The starting design is a nanobody set against a mostly helical surface of a bacterial TetR family transcriptional regulator.

Target: MASGSYEITDKRILESGKKLFLKNGYERTNLRDLCRAAGVTTGAFYRHFEDKASLFTALVEEAANGLLAKFDRAEEECFDFIGAGNTEEVWRVSSETITAFIHYIYAHFEEFKLILCCSGGTKYSDYIDWLVERELRSTYRMFDLLDQKSVPYHRIAGQELHMILHAYYACLFETVLHDFSREEALDSARSLSEFFSAGWRKILRI

Starting nanobody: DVQLQASGGGSVQAGGSLRLSCVASQNIFRLNEMGWYRQVPGSQRERVALIFYRGTDLAGSVEGRFTISRDNAKNSIYLQMNNLKPEDSAVYYCRASDFGEYWGQGTQVTVSS

Computed backbone of the complex, before any changes:
């Protein structure tokens, strides 16, 4: 049956791709070897995916976009609190957000392993930079809102912001790079939240 | 640097249909996401529909009436809008994400009762 066969073939290609990308990385995974491992021809592969990069995207995009969506939700909540004059609540949102990130990352652990460790040669090799740039833009919007509300703070240079934000995400993703258990990652996230919150309060004087 | 050209807006009676198109200057497969937002004067832009490589996401207010799709050969995405209501009247914007955020120029949709 064509639809049943298509779905079975799709699943085999996805499973083969995930396994080989996790083992060898994206660049070192040969399409012919991937198709052979999946038990499909290259013609069958092209009925499902435009190329190897499309397969990698299909494997990780839900996880990647889901984490960005959690960032956006947290950002909106922070801006609502600042707008309502409750700037102190931003720190509680930040603490809850890193915990939610860890739960999400561990629900999609293999996908984040692919993104962080196996994505050389794909657009996902820059994923941490995507998060940092998104947070940087969010931080500038937060500064503008603080200015509008006449909330005093110390504005720091954009280069310093970038460095600190990058350090934050690098620390967060050490949990994946070094295969922490979910419990170890949650413990680490709590420590990271305390560390970075204290640092931000000191630097921004808020 | 991604450039987006949106088209297909216009005026239609309630219950009618329109199809919006957005052409990207780059291969849309390489973009993280594309989608449609809409804005009425005095309000923030609101998300209408997103499209990923294998997935879509539709706002609850348009679910069942709007469909988002793509044509990789034309570097285009489409928003098929059926059973249009006066509250769907807005300027519709195509948006793409990569390392930056890119917006097309808006296209006006007007639904008369």
């Amino acid at each position: 049956m064509a639809s049943g066969s298509y779905e079975i073939t799709d699943k085999r290609i996805l499973e083969s791709g995930k396994k080989l990308f996790l083992k060898n990385g994206y660049e070192r995974t040969n399409l012919r070897d991937l198709c052979r491992a999946a038990g499909v021809t290259t013609g069958a592969f092209y009925r499902h995916f435009e190329d190897k990069a499309s397969l990698f995207t299909a494997l990780v995009e839900e996880a990647a976009n889901g984490l960005l969506a959690k960032f956006d939700r947290a950002e909106e909540e922070c801006f609502d609190f600042i707008g309502a004059g409750n700037t102190e609540e931003v720190w509680r949102v930040s603490s809850e957000t890193i915990t939610a990130f860890i739960h999400y990352i561990y629900a999609h652990f293999e996908e984040f392993k692919l993104i962080l460790c196996c994505s050389g040669g794909t657009k996902y090799s820059d994923y941490i930079d995507w998060l940092v740039e998104r947070e940087l833009r969010s931080t500038y919007r937060m500064f503008d809102l603080l200015d509008q509300k006449s909330v005093p703070y110390h504005r720091i240079a954009g280069q310093e912001l970038h460095m600190i934000l990058h350090a934050y995400y690098a620390c967060l993703f050490e949990t994946v790079l070094h295969d922490f258990s979910r419990e170890e990652a949650l413990d680490s996230a709590r420590s990271l939240s305390e560390f970075f919150s204290a640092g931000w309060r000191k630097i921004l004087r808020i | 640097d991604v450039q987006l050209q949106a088209s297909g807006g216009g005026s239609v009676q309630a219950g009618g249909s329109l199809r919006l198109s957005c052409v990207a200057s780059q291969n849309i497969f390489r973009l993280n996401e594309m989608g449609w937002y809409r804005q009425v004067p005095g309000s923030q832009r609101e998300r209408v529909a997103l499209i990923f490589y294998r997935g879509t996401d539709l706002a609850g207010s348009v679910e069942g009436r709007f469909t988002i799709s793509r044509d990789n050969a034309k570097n285009s995405i489409y928003l098929q809008m059926n059973n249009l209501k006066p509250e769907d009247s807005a300027v519709y914007y195509c948006r793409a994400s990569d390392f930056g955020e890119y917006w097309g120029q808006g296209t006006q949709v007007t639904v008369s009762s």

Numbering runs sequentially along each chain, without an antibody scheme. The nanobody's CDR1 loop hydrogen-bonds to target Asn65 and Lys123, CDR2 lies across target Phe49 and the neighboring helix, and CDR3 rests on target Asp126 and Trp130. However plausible they look, all structures and binding effects here are computed, not measured.

## Round 1: F52L and R54S

Binder Phe52 rests against target Asn65, while binder Arg54 forms a salt bridge with target Asp10 and a hydrogen bond to the His48 backbone. Predicted binding is far weaker than for the parent sequence, the best design so far. No reliable pose emerges. Losing the salt bridge is a plausible cause, but the edits cannot be separated.

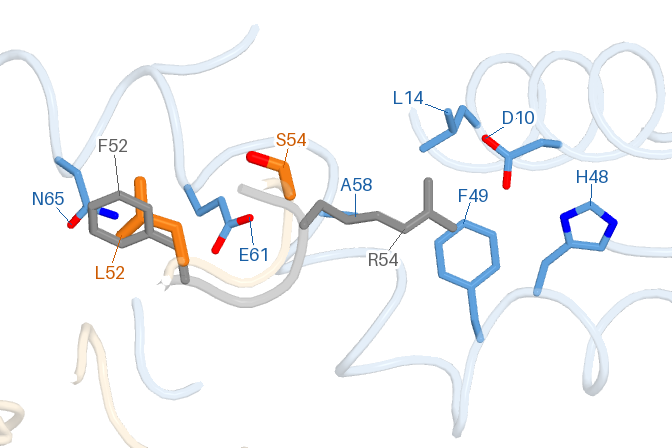
F52L and R54S overlaid on the parent pose near target Asp10, His48 and Asn65, with old side chains gray, new ones orange and target residues blue. Here and below, any dashes link polar atoms that lie close in one sampled model; only those that persist from model to model count as bonds in the text.

## Round 2: Y53F

This edit removes the hydroxyl from binder Tyr53, which nestles among target Phe49, Ser54, Thr57 and Ala58. The variant comes out far behind in the prediction and cannot be placed with confidence. The hydroxyl seems to matter, although the starting contacts show no bond that explains why.

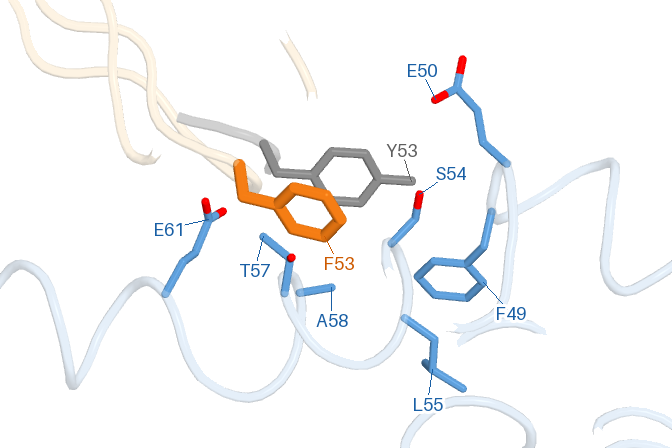
Y53F overlaid on the parent pose near target Phe49, Ser54 and Thr57.

## Round 3: L31W

Binder Leu31 makes a backbone hydrogen bond with target Lys123. Tryptophan here is expected to hurt badly. Its contacts are uncertain, but the double ring may be too bulky for this loop.

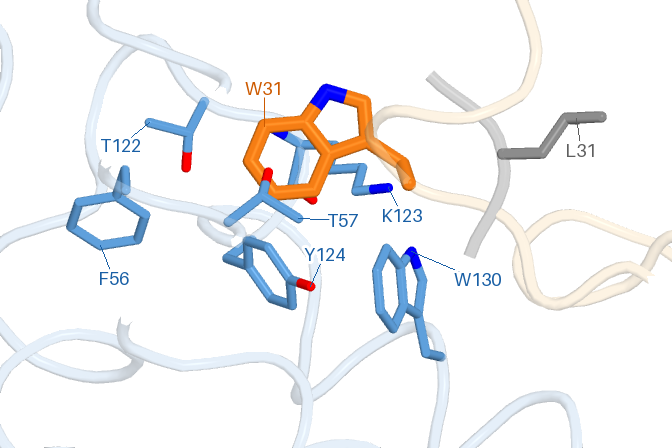
L31W overlaid on the parent pose near target Lys123 and Trp130.

## Round 4: F29L and F99Q

Binder Phe29 touches target Ala53 and Ser54, and binder Phe99 lies on target Asp126 and Trp130. Replacing both is predicted to weaken binding greatly, leaving no dependable pose. Polar glutamine may be a poor partner for Trp130, though either edit could be responsible.

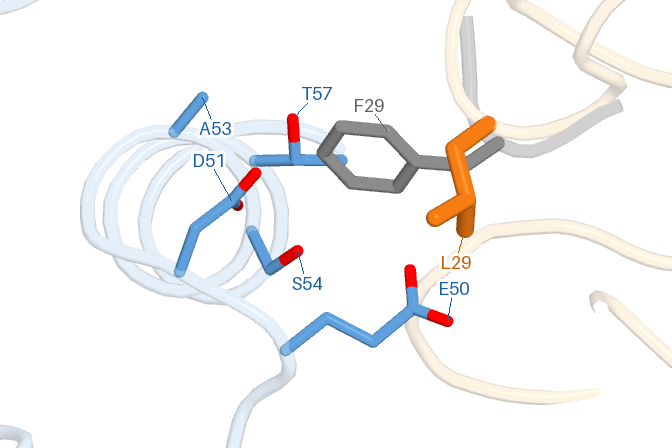
F29L overlaid on the parent pose near target Ala53 and Ser54.

## Round 5: R30F and G55N

Binder Arg30 has a backbone hydrogen bond with target Lys123, and binder Gly55 grazes target Glu61. The pair falls far behind in the prediction, with its placement unresolved. Exposing a hydrophobic ring or losing glycine's flexibility might disturb the loops.

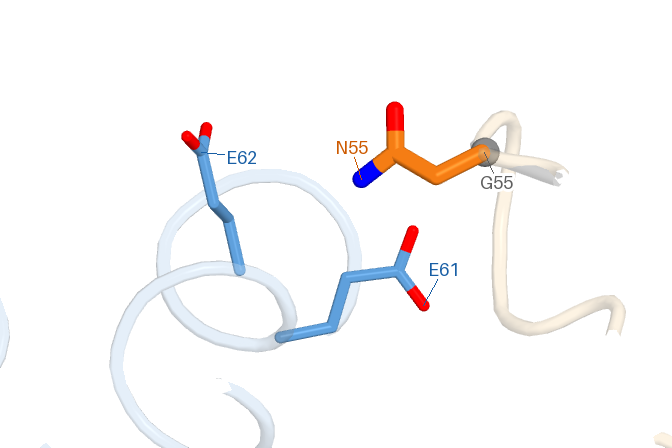
G55N overlaid on the parent pose near target Glu61 and Glu62.

## Round 6: G100L

Binder Gly100 only brushes target Arg137. With leucine, predicted binding is essentially unchanged, and the parent sequence stays. Binder Asn32 gains a hydrogen bond to target Lys123, but leucine itself still just skims Arg137, probably burying little surface.

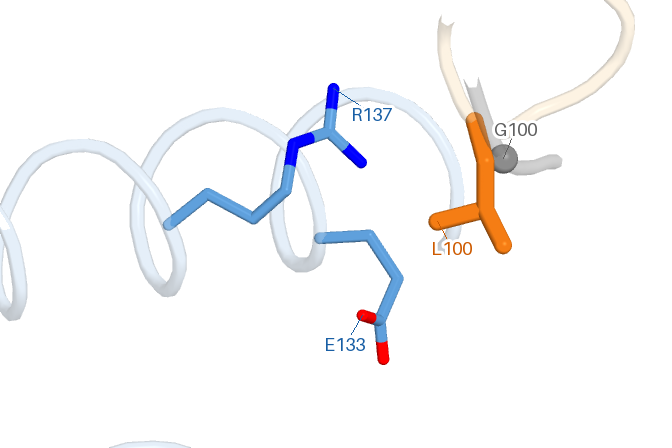
G100L beside target Glu133 and Arg137.

## Round 7: F29W

The edit enlarges binder Phe29, the ring against target Ala53 and Ser54. It comes out ahead in the prediction and enters the parent sequence. Trp29 leans on target Glu50, and binder Tyr53 gains a hydrogen bond to that residue's backbone, suggesting a closer fit against this target loop.

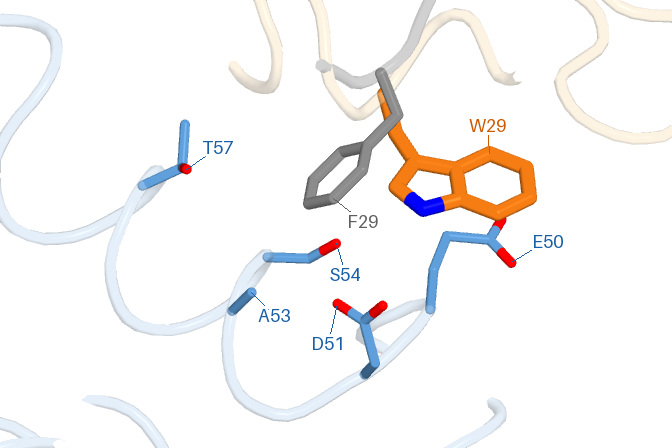
F29W beside target Glu50, Ala53 and Ser54.

## Round 8: R54W

Binder Arg54 pairs with target Asp10, bonds to the His48 backbone and touches Phe49 and Ala58. Tryptophan is predicted to weaken binding sharply, and gives no trustworthy pose. As it offers bulk but no positive charge, the likely lesson is that this acidic site needs arginine's chemistry.

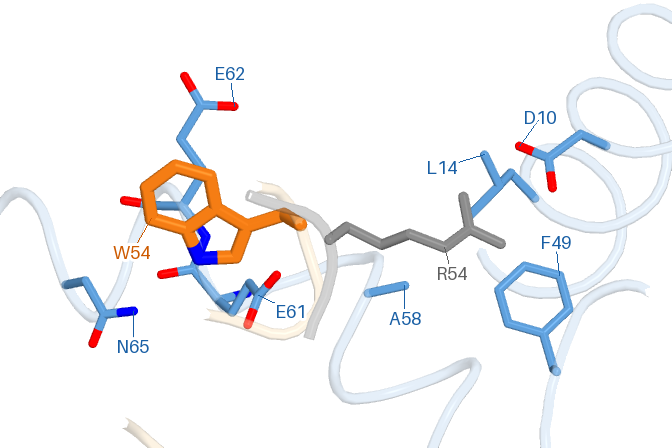
R54W overlaid on the parent pose near target Asp10 and Phe49.

## Round 9: L31Y and N32I

Binder Leu31 has its backbone bond with target Lys123, and binder Asn32 hydrogen-bonds to target Asn65. Together the edits are expected to help, and both are carried forward.

Tyr31 keeps the backbone bond, while Ile32 settles on target Trp130. Binder Glu33 gains a salt bridge with target Arg134 but also nears the like-charged Asp72, and binder Arg54 loses touch with target Ala58. The hydrophobic contact and new bridge may outweigh those costs, though neither edit can be credited alone.

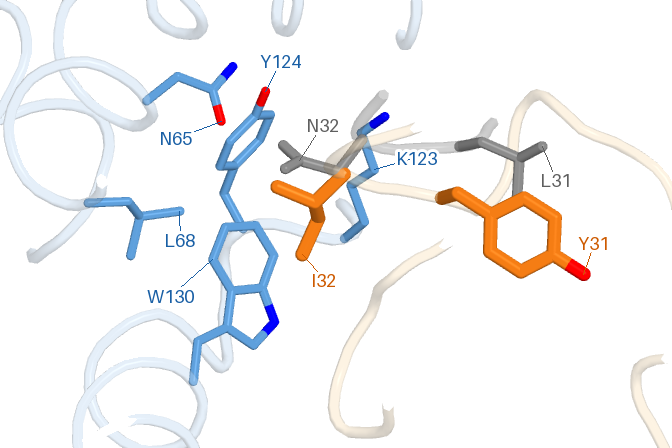
L31Y and N32I beside target Asn65, Lys123 and Trp130.

## Round 10: Y53H and R95K

Binder Tyr53 bonds to the backbone of target Glu50 and lies along Ser54, Thr57 and Ala58. Binder Arg95 sits near another positive charge, target Arg134. Predicted binding is much weaker, with no clear pose. Lysine preserves the charge, so suspicion falls on histidine's shorter reach, without proof.

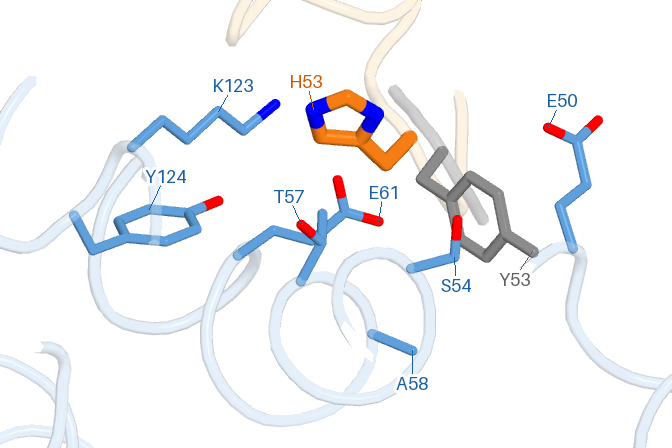
Y53H overlaid on the parent pose near target Glu50, Ser54 and Thr57.

## Round 11: Y53S and R54N

Small polar residues replace binder Tyr53, on the target helix around Thr57, and binder Arg54, the partner of target Asp10. This design lands far behind in the prediction. Its contacts cannot be read reliably, but giving up both ring and charge probably strips CDR2 of its anchor.

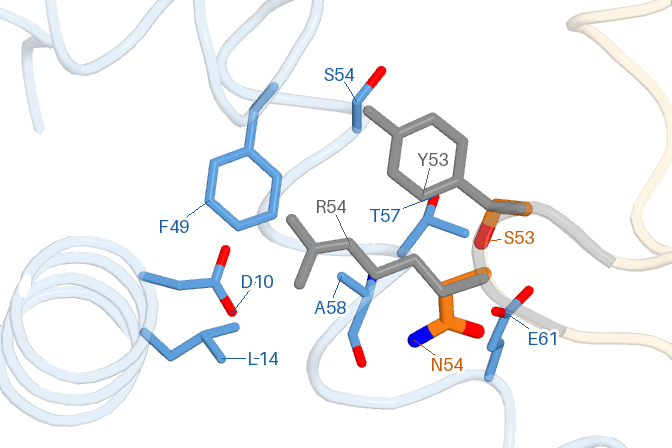
Y53S and R54N overlaid on the parent pose near target Asp10, Phe49 and Thr57.

## Round 12: S97T

Binder Ser97 has no lasting contact with the target. Threonine comes out level in the prediction and is not kept. It just reaches target Arg134, so the added methyl group apparently has little to do.

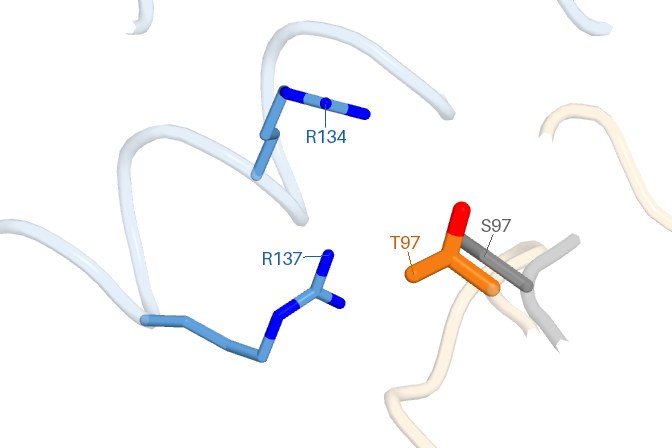
S97T beside target Arg134 and Arg137.

## Round 13: W29T and F52Y

In the current parent sequence, binder Trp29 makes a backbone hydrogen bond with target Lys123, and binder Phe52 touches target Asn65. The pair is predicted to strengthen binding, and both edits stay.

Thr29 and Tyr52 keep those same contacts, which leaves the gain unexplained. Perhaps a backbone bond needs no large ring at 29, while a hydroxyl suits the polar surroundings of 52.

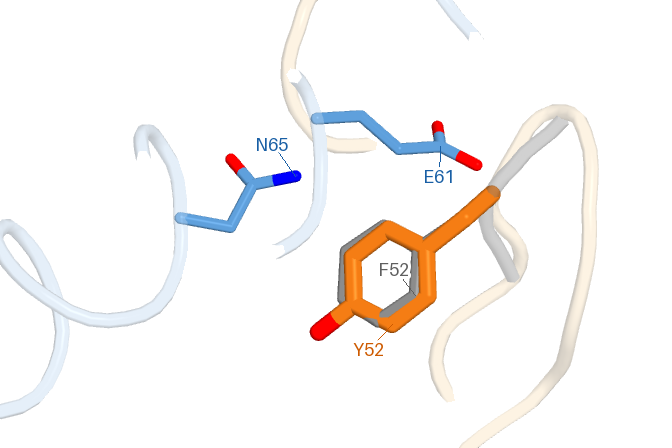
F52Y beside target Glu61 and Asn65.

## Round 14: S97T and F99M

Binder Ser97 still has no regular partner. Binder Phe99 now lies on target Asp129 and Trp130, with a backbone hydrogen bond to Arg137. Predicted binding is stronger, and both edits join the parent sequence.

Met99 retains those contacts and adds target Asp126 and Glu133, although binder Arg54 loses its backbone bond with target Glu61. Thr97 makes no consistent contact and was neutral alone in an earlier parent, so the likelier contributor is methionine, whose flexible chain can follow the helix surface.

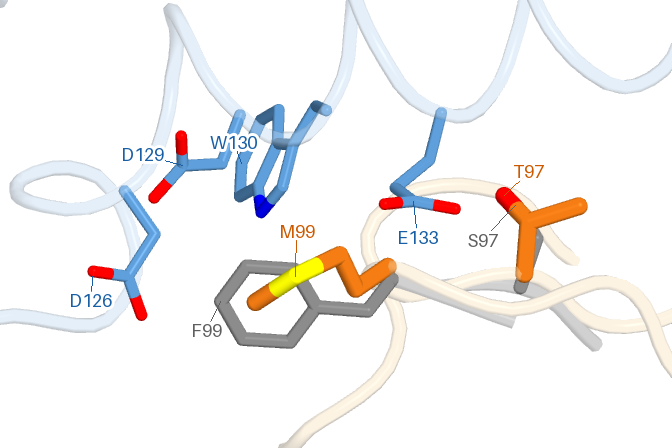
S97T and F99M with target Asp126, Asp129, Trp130 and Glu133.

## Round 15: Y31E and Y52N

Binder Tyr31 holds the backbone bond with target Lys123, and binder Tyr52 spans target Glu61 and Asn65. These edits are expected to hurt severely, and no convincing pose results. Asparagine may cover too little of the helix, or glutamate may be unwelcome near a largely acidic surface.

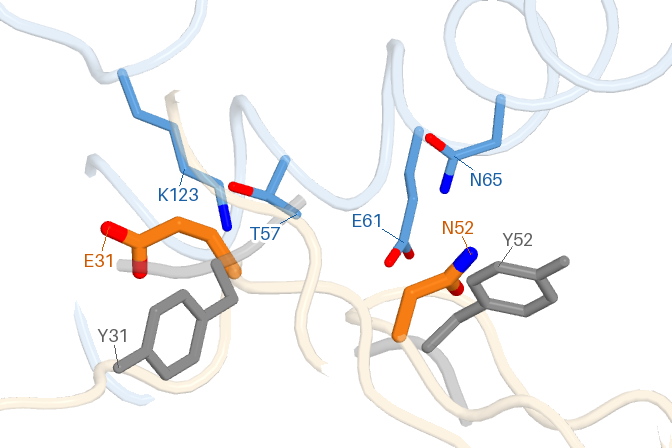
Y31E and Y52N overlaid on the parent pose near target Glu61, Asn65 and Lys123.

## Round 16: Y52K and Y53V

Binder Tyr52 covers target Glu61 and Asn65, while binder Tyr53 hydrogen-bonds to target Glu50 and fits against Phe49, Ser54, Thr57 and Ala58. Predicted binding is far weaker, and the parent sequence stands. The pose is uncertain, but any attraction between lysine and Glu61 seems unable to repay the lost rings.

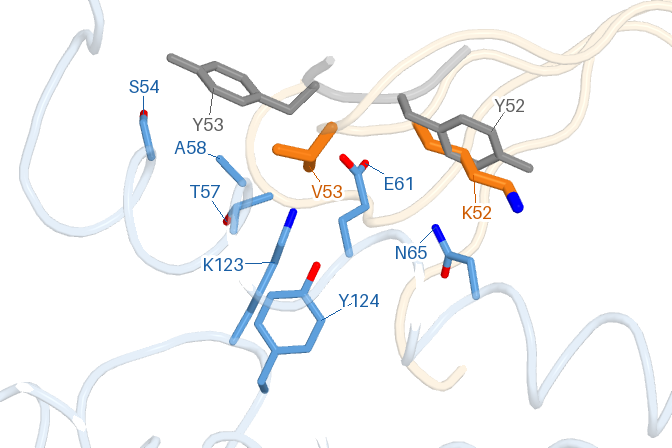
Y52K and Y53V overlaid on the parent pose near target Thr57, Glu61 and Asn65.

## What the predictions favor

The best design comes from round 14 and carries F29T, L31Y, N32I, F52Y, S97T and F99M. Its predicted binding is far stronger than the starting design's, with a confidently modelled interface.

Final nanobody: DVQLQASGGGSVQAGGSLRLSCVASQNITRYIEMGWYRQVPGSQRERVALIYYRGTDLAGSVEGRFTISRDNAKNSIYLQMNNLKPEDSAVYYCRATDMGEYWGQGTQVTVSS

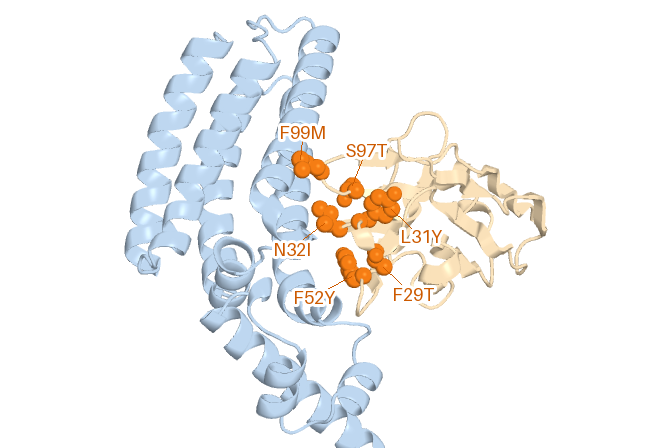
The final complex, with the target pale blue, the binder pale orange and side chains that differ from the start as orange spheres.

Above all, the predictions favor keeping binder Tyr53 and Arg54. The tyrosine supplies a ring for the patch around target Phe49 and Thr57 and a hydroxyl for Glu50, while the arginine complements target Asp10. Beside them, binder position 52 does best with an aromatic ring over target Glu61 and Asn65.

Around target Trp130, the favored designs place hydrophobic side chains, binder Ile32 and Met99, with binder Glu33 bridging to target Arg134. Binder positions 29 and 31 hold target Lys123 through backbone bonds. Threonine and tyrosine serve there, though each arrived alongside another edit. Positions 97 and 100 appear peripheral.

The predictions argue against tryptophan at binder position 31, against losing the charge at 54, and against removing even the hydroxyl from Tyr53.